# Mutating a nanobody against an HD domain-containing protein

Target, an HD domain-containing protein: MCDNELIDEATGYITDLFRGNSDGHDLEHTLRVYRCAMAIASEEECDMEVVALASLLHDADDKKLFDTAENKNARFFLSSRVPDKCERIIEVINCVSYRSNKDSIPSTIEGKIVQDADRLDAIGAIGIARTFMYGGSHGRSIEDTREHFEEKLLLLKDKMNTAAAKKIASSRHEYLLSFLKELEVELS

Starting nanobody, numbered sequentially along the chain: QVQLQESGGGLVQAGGSLKLSCTASGLKIMGYEMGWFRQIARKKREFVASIFGGSIFINYLDSVKGRFIISRDDAKNTLYLQMNSLKPEDTAVYYCAARKPLFPTTKPEDYDYWGQGTQVTVSS

Folding the sequences together gives this model.
């Protein structure tokens, strides 16, 4: 009943934010992360509102798209609407979006959930598609892309924090291995 | 143990309205994609509506769009389907269902938990 309005507002906000600054891939990623984070959260004792808003806003201040400081875009949405949770949500966003912390474990369960959801979007069928789309746009060969899978993406299964994410990652990892095996055959 | 329990079905004349409810226990509906399906005797279950999060993830069968309104009350852990402008073609057993919201779908086989169903009969 009342929770739908806040989620509607957050979704509308990030839609408007990305419309002028991206070709749609960032919104689609954000919505997949949100769906995945909420699926994981349903099996945890956590604040689901924090998980929902952090996942929806996690790229609101992405340096590739925006020239903002101190999570200004995320704070603009949060400070008037959920002032009592604003700093908790910003902390989760920073745990997920901070490149130098990619090997660190978030201190909160909500941070663990959103980090897991973000990493899961890099593996499985969608991860394969995203990786080759990126590689093609950056002059990366099929072989260099295979090396990227082995160097980075095949390791993500073992970096999951939550039980639900480990289960999803295991399934997506097996799919990725199957794909790489077939690709090796076809390239030989 | 997850249970979904529908209520609010019954007999109504064409053009009338009914509101279905589905109360969940053993799961928090806020973290699930919740759906309504219907089954006309001896036919496959047909997707009617689903809801997850905000309005971008509300979906309707084309033939009910504009007449039916799906909603939920997370505090009461209850899913609703407001059915307006009912037609004899809407006569069916209506089922509440729940799934983890990992990907969008309208297929009944992708739903993990099901209610017992409630009969809706629309007389002409």
């Amino acid at each position: 009943m009342c929770d739908n309005e806040l989620i509607d507002e957050a979704t509308g906000y990030i839609t408007d934010l990305f419309r002028g600054n991206s070709d749609g891939h960032d919104l689609e990623h954000t919505l997949r992360v949100y769906r995945c984070a909420m699926a994981i959260a349903s099996e945890e004792e956590c604040d689901m509102e924090v998980v929902a808003l952090a996942s929806l806003l996690h790229d609101a201040d992405d340096k590739k798209l925006f020239d903002t400081a101190e999570n200004k875009n995320a704070r603009f949405f949060l400070s008037s609407r959920v002032p009592d949770k604003c700093e908790r949500i910003i902390e989760v966003i920073n745990c997920v979006s901070y490149r130098s912390n990619k090997d660190s474990i978030p201190s909160t369960i909500e941070g663990k959930i959103v980090q897991d959801a973000d990493r899961l979007d890099a593996i499985g069928a969608i991860g394969i598609a995203r990786t080759f789309m990126y590689g093609g746009s950056h002059g990366r060969s099929i072989e260099d892309t295979r090396e990227h899978f082995e160097e980075k993406l095949l390791l993500l299964k073992d970096k999951m924090n939550t039980a639900a994410a480990k289960k999803i990652a295991s399934s997506r990892h097996e799919y990725l291995l199957s794909f790489l095996k077939e690709l090796e055959v076809e390239l030989s | 143990q997850v249970q979904l329990q529908e209520s609010g079905g019954g007999l109504v004349q064409a053009g009338g309205s009914l509101k279905l409810s589905c109360t969940a226990s053993g799961l928090k509906i806020m973290g699930y994609e919740m759906g309504w399906f219907r089954q006309i005797a001896r036919k496959k279950r047909e997707f009617v509506a689903s809801i997850f999060g905000g309005s971008i993830f509300i979906n309707y069968l084309d033939s009910v769009k504009g007449r039916f309104i799906i909603s939920r009350d997370d505090a009461k852990n209850t899913l609703y389907l407001q059915m307006n402008s009912l037609k004899p073609e809407d006569t069916a057993v209506y089922y509440c269902a729940a799934r983890k919201p990992l990907f969008p779908t309208t297929k009944p086989e992708d739903y993990d938990y099901w209610g017992q169903g409630t009969q809706v009969t629309v007389s002409s």

All structures and binding effects described here come from computational prediction rather than measurement.

## M30F+P101L

Q: What happens when the nanobody receives M30F in CDR1 and P101L in CDR3?

A: Predicted binding is greatly reduced. In the parent sequence, M30 rests against target M38 and M48, while P101 touches target A39 and hydrogen-bonds through its backbone to target R35. The variant cannot be placed reliably, and either larger side chain could be responsible.

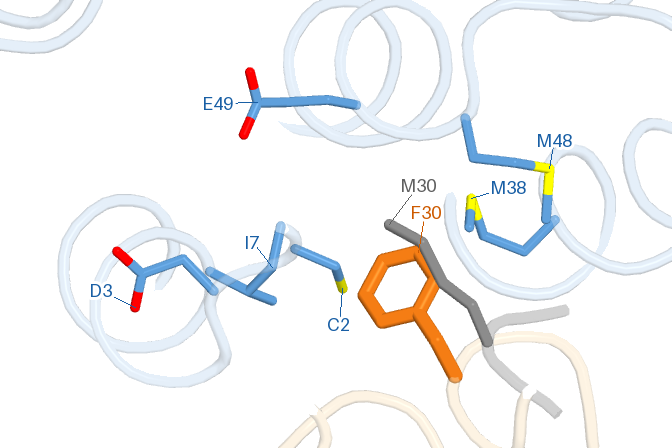
M30F near target M38 and M48, with the old side chain gray, the new one orange and target residues blue. In every panel, a dashed line is a polar contact in that particular model; only those that persist from model to model count as bonds in the text.

## S55T

Q: Does adding a methyl group through S55T in CDR2 matter?

A: Predicted binding is essentially unchanged. Threonine keeps serine's hydroxyl and both hydrogen bonds, backbone and side chain, to target D8. Its extra packing against D8 brings no clear benefit, so S55 stays.

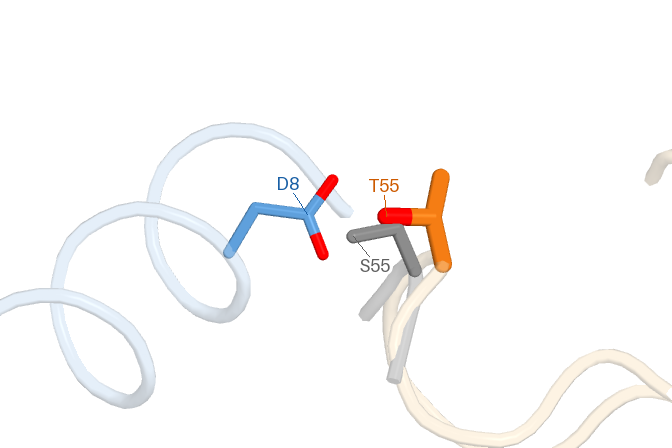
S55T beside target D8.

## G31Y+I56V

Q: How does a variant with G31Y in CDR1 and I56V in CDR2 fare?

A: The modelled interface deteriorates sharply, leaving no dependable binding position. G31 only grazes target M38, A39, S42 and M48, but there may be too little room for a tyrosine ring. Valine also shortens the side chain lying against target T11, so the cause is unresolved.

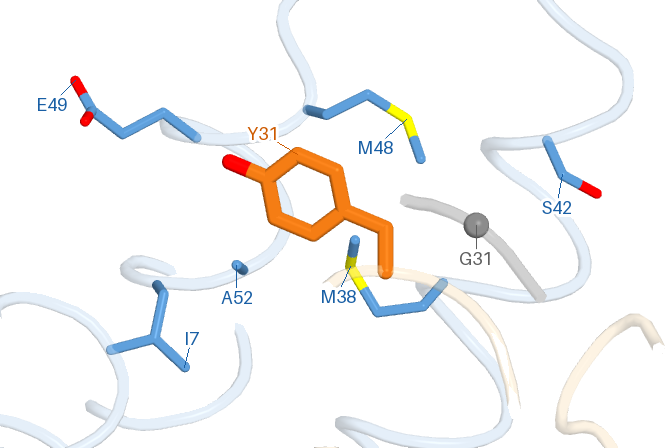
G31Y among target M38, S42 and M48.

## F52R

Q: What follows when F52R puts a positive charge in CDR2?

A: The variant is predicted to bind far more weakly. F52 sits against target Y34, R35 and M38, whereas the arginine variant has no trustworthy placement. This patch probably favors a nonpolar ring, and arginine would also bring a like charge toward target R35.

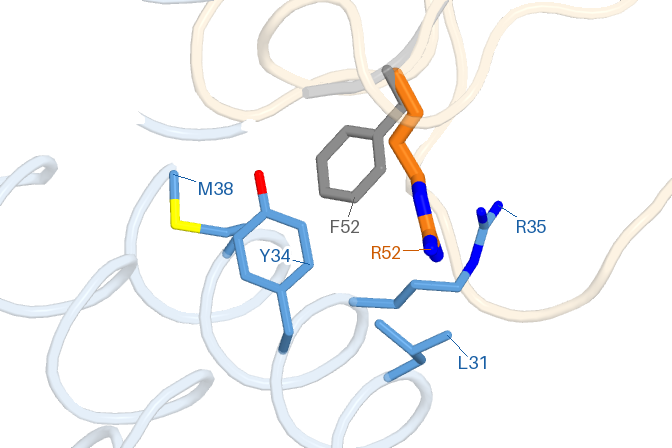
F52R overlaid on the parent complex, near target Y34, R35 and M38.

## S55E

Q: What does the acidic mutation S55E do in CDR2?

A: Predicted binding is much reduced. Serine hydrogen-bonds to target D8, and with glutamate no convincing complex emerges. The longer side chain may fit this close contact poorly. Repulsion from D8 could contribute, but this variant cannot separate charge from size.

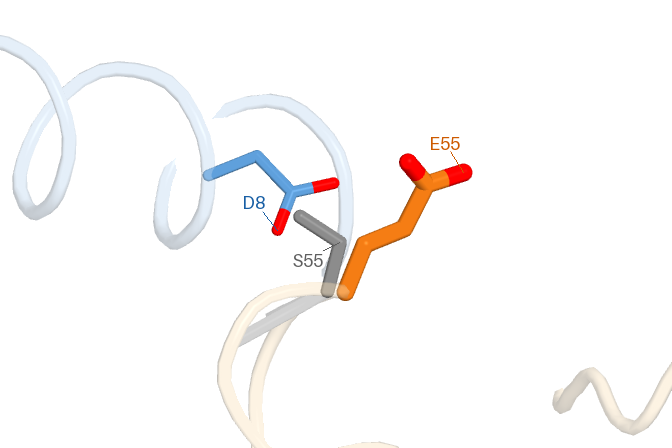
S55E next to target D8.

## K28P+Y32M

Q: What is the effect of changing CDR1 with K28P+Y32M?

A: The modelled interface deteriorates severely. K28 originally leans on target M48 and Y32 on target S42, but the variant's contacts are too uncertain to read. Proline may distort the loop, or methionine may be a poor substitute for the flat ring.

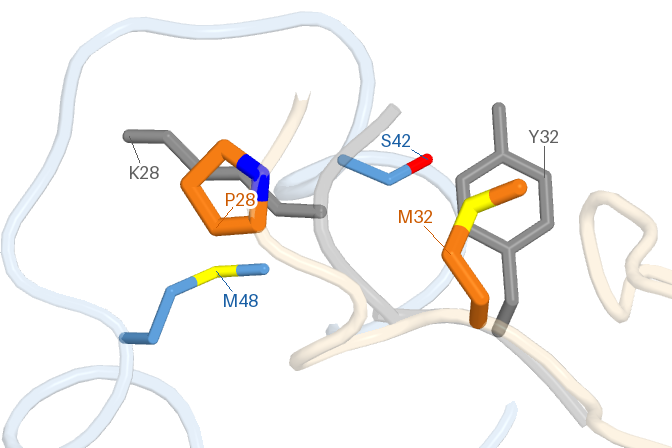
K28P+Y32M with target S42 and M48.

## I56R

Q: How does the design respond when I56R makes a hydrophobic CDR2 position charged?

A: Predicted binding is greatly improved, and I56R enters the parent sequence. Isoleucine touches target T11, while arginine lies against target L31, and framework D74 gains contact with target D3. No new salt bridge appears, so arginine's reach may matter more than its charge.

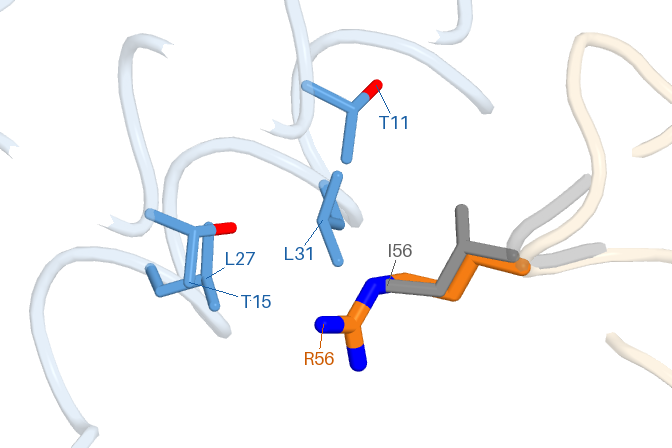
I56R near target T11, T15, L27 and L31.

## K28H+G31S

Q: With R56 in place, what does K28H+G31S do in CDR1?

A: This variant is predicted to bind much more weakly. S31 gains packing against target M38, S42 and M48, but H28 only brushes M48, and the nanobody's M30 loses target M38. The new contacts may come at the expense of better ones, though neither mutation is tested alone.

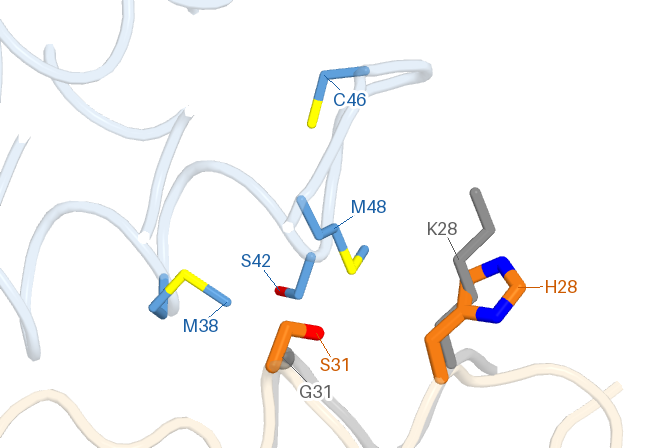
K28H+G31S facing target M38, S42 and M48.

## F52L+P101G

Q: What results from trimming CDR2 and CDR3 side chains with F52L+P101G?

A: Predicted binding is reduced. L52 still meets target Y34 and R35 but misses M38. G101 keeps the backbone hydrogen bond to target R35 but loses A39. A new salt bridge from the nanobody's R56 to target E28 apparently cannot offset the thinner packing.

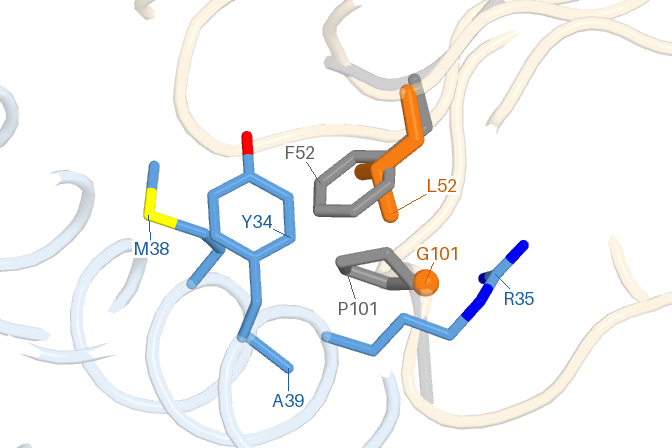
F52L+P101G beside target Y34, R35, M38 and A39.

## I58T+R99Q

Q: How do I58T in CDR2 and R99Q in CDR3 affect the complex?

A: The modelled interface improves, and both mutations are carried forward. Neither new residue contacts the target steadily, but glutamine removes a positive charge near target R35. Relieved repulsion is a plausible explanation, although I58T may contribute.

Elsewhere, R56 trades target L31 for a hydrogen bond to the backbone of target D8. F57 gains target T11, while L102 loses target A39 and I168.

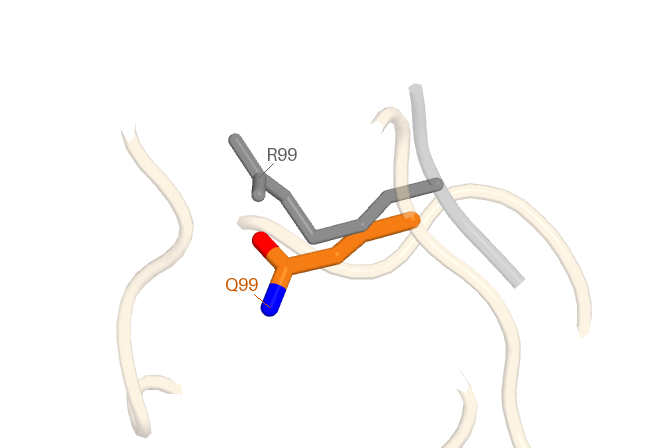
R99Q, with no target residue near enough to be drawn.

## E33S+I51L

Q: What comes of pairing E33S in CDR1 with I51L in CDR2?

A: Predicted binding is sharply reduced, and the nanobody's placement becomes uncertain. Serine cannot replace the salt bridge between E33 and target R35, making that loss the likelier cause. I51 has no stable target contact, but its mutation could alter the loop's support.

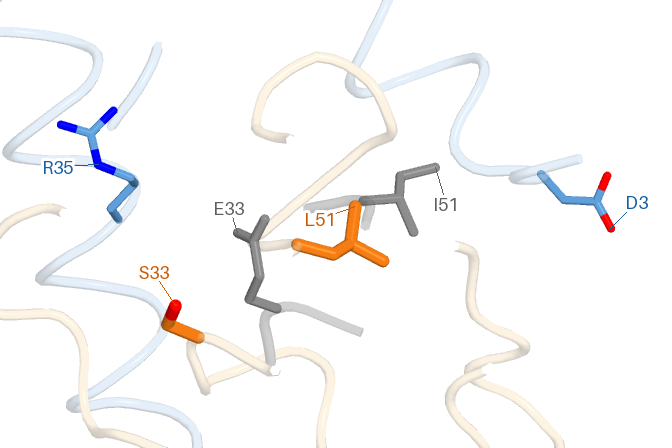
E33S+I51L with target D3 and R35.

## F52E

Q: What happens when F52E introduces a negative charge into CDR2?

A: The modelled interface deteriorates greatly, with no reliable bound arrangement. Glutamate could in principle pair with target R35, but it probably cannot replace the ring's broad nonpolar contact with target Y34, R35 and M38.

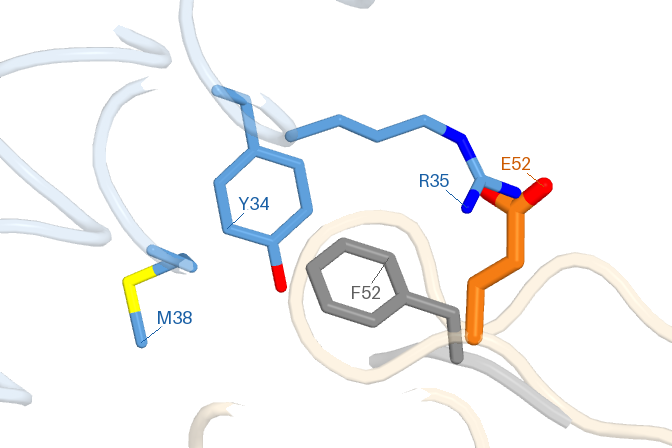
F52E overlaid on the parent complex, beside target Y34, R35 and M38.

## Y32K+R56L

Q: How does Y32K in CDR1 perform together with R56L in CDR2?

A: The variant is predicted to bind far more weakly and yields no credible complex. R56 now lies against target D8 and T11 and hydrogen-bonds to the D8 backbone, a bond leucine's side chain cannot make. Losing the Y32 ring beside target S42 may also matter.

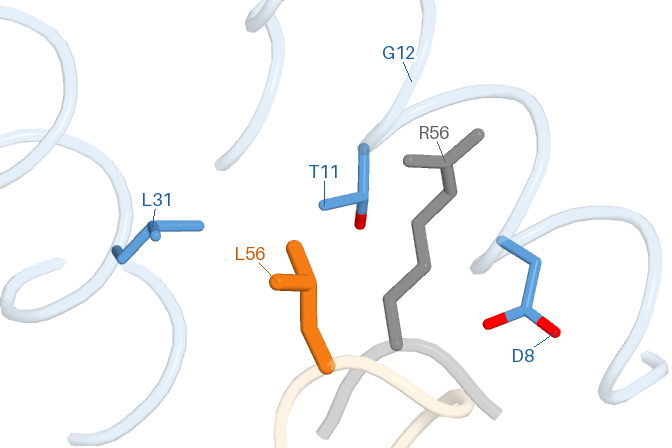
R56L near target D8, T11, G12 and L31.

## S55D+F57L

Q: What is the outcome of S55D+F57L in CDR2?

A: The variant is predicted to bind more tightly and becomes the parent sequence. Local contacts do not explain this. D55 keeps the backbone hydrogen bond to target D8 but loses the side-chain bond and brings like charges together. L57 retains target Y34 while giving up T11 and L31.

Farther away, framework D74 gains a backbone hydrogen bond to target N4, and F103 in CDR3 meets target I126. The pair may let the nanobody settle differently, but neither mutation can be credited alone.

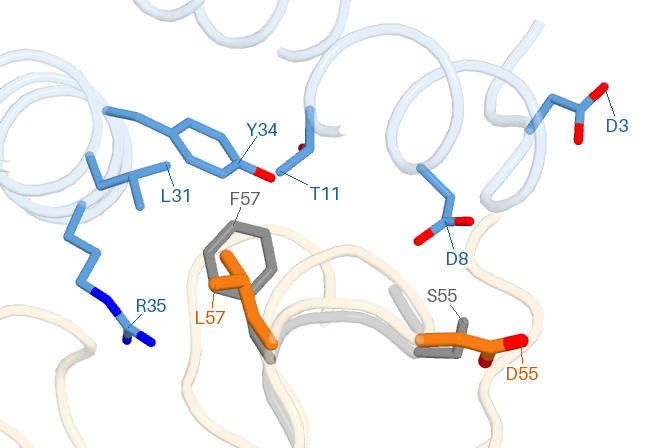
S55D+F57L near target D8, T11, L31 and Y34.

## F52Y

Q: Does adding a hydroxyl through F52Y in CDR2 matter?

A: Predicted binding is greatly reduced, and no dependable placement remains. Tyrosine preserves the ring that meets target Y34, R35 and M38, so the site may lack room or a hydrogen-bond partner for the hydroxyl.

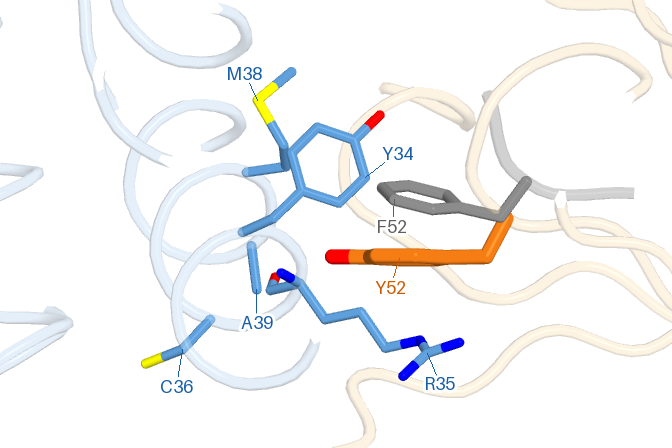
F52Y among target Y34, R35, M38 and A39.

## What this target wants from a binder

The best design carries S55D+I56R+F57L+I58T+R99Q. Its interface is modelled with confidence, and its predicted binding is greatly improved over the start.

Its sequence: QVQLQESGGGLVQAGGSLKLSCTASGLKIMGYEMGWFRQIARKKREFVASIFGGDRLTNYLDSVKGRFIISRDDAKNTLYLQMNSLKPEDTAVYYCAAQKPLFPTTKPEDYDYWGQGTQVTVSS

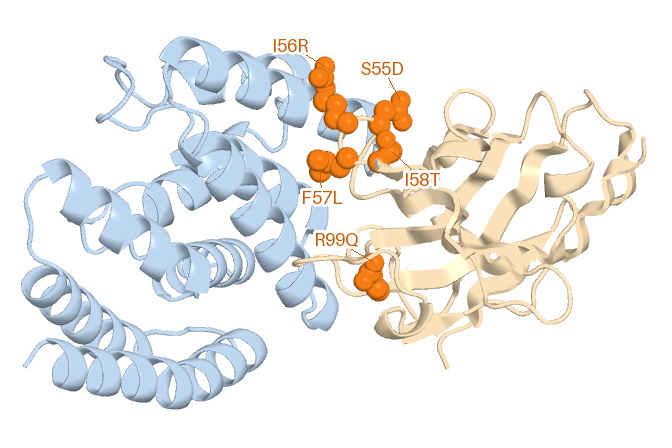
The final complex, with the target pale blue, the nanobody pale orange and side chains that differ from the start as orange spheres.

The predictions favor a binder built around target R35 and its helix. Binder E33 supplies an acidic partner, P101 adds packing and a backbone hydrogen bond, and F52 covers target Y34, R35 and M38. The evidence for phenylalanine is the clearest, since arginine, glutamate and tyrosine each fare far worse alone. Neutral Q99, tested with T58, is favored over a positive charge near target R35.

Around this center, the modelled nanobody makes nonpolar contacts: K28 and M30 with target M48, L102 with target R32 and C36, and F103 with target R32 and I126. Near target D8 and T11, the predictions favor arginine at binder position 56 and a short polar side chain at 55, whether serine, threonine or aspartate paired with L57.

They disfavor glutamate at 55 and every tested replacement of F52. Enlarging G31 or replacing K28, M30, Y32, E33 or P101 also looks unfavorable, though that evidence comes only from paired mutations.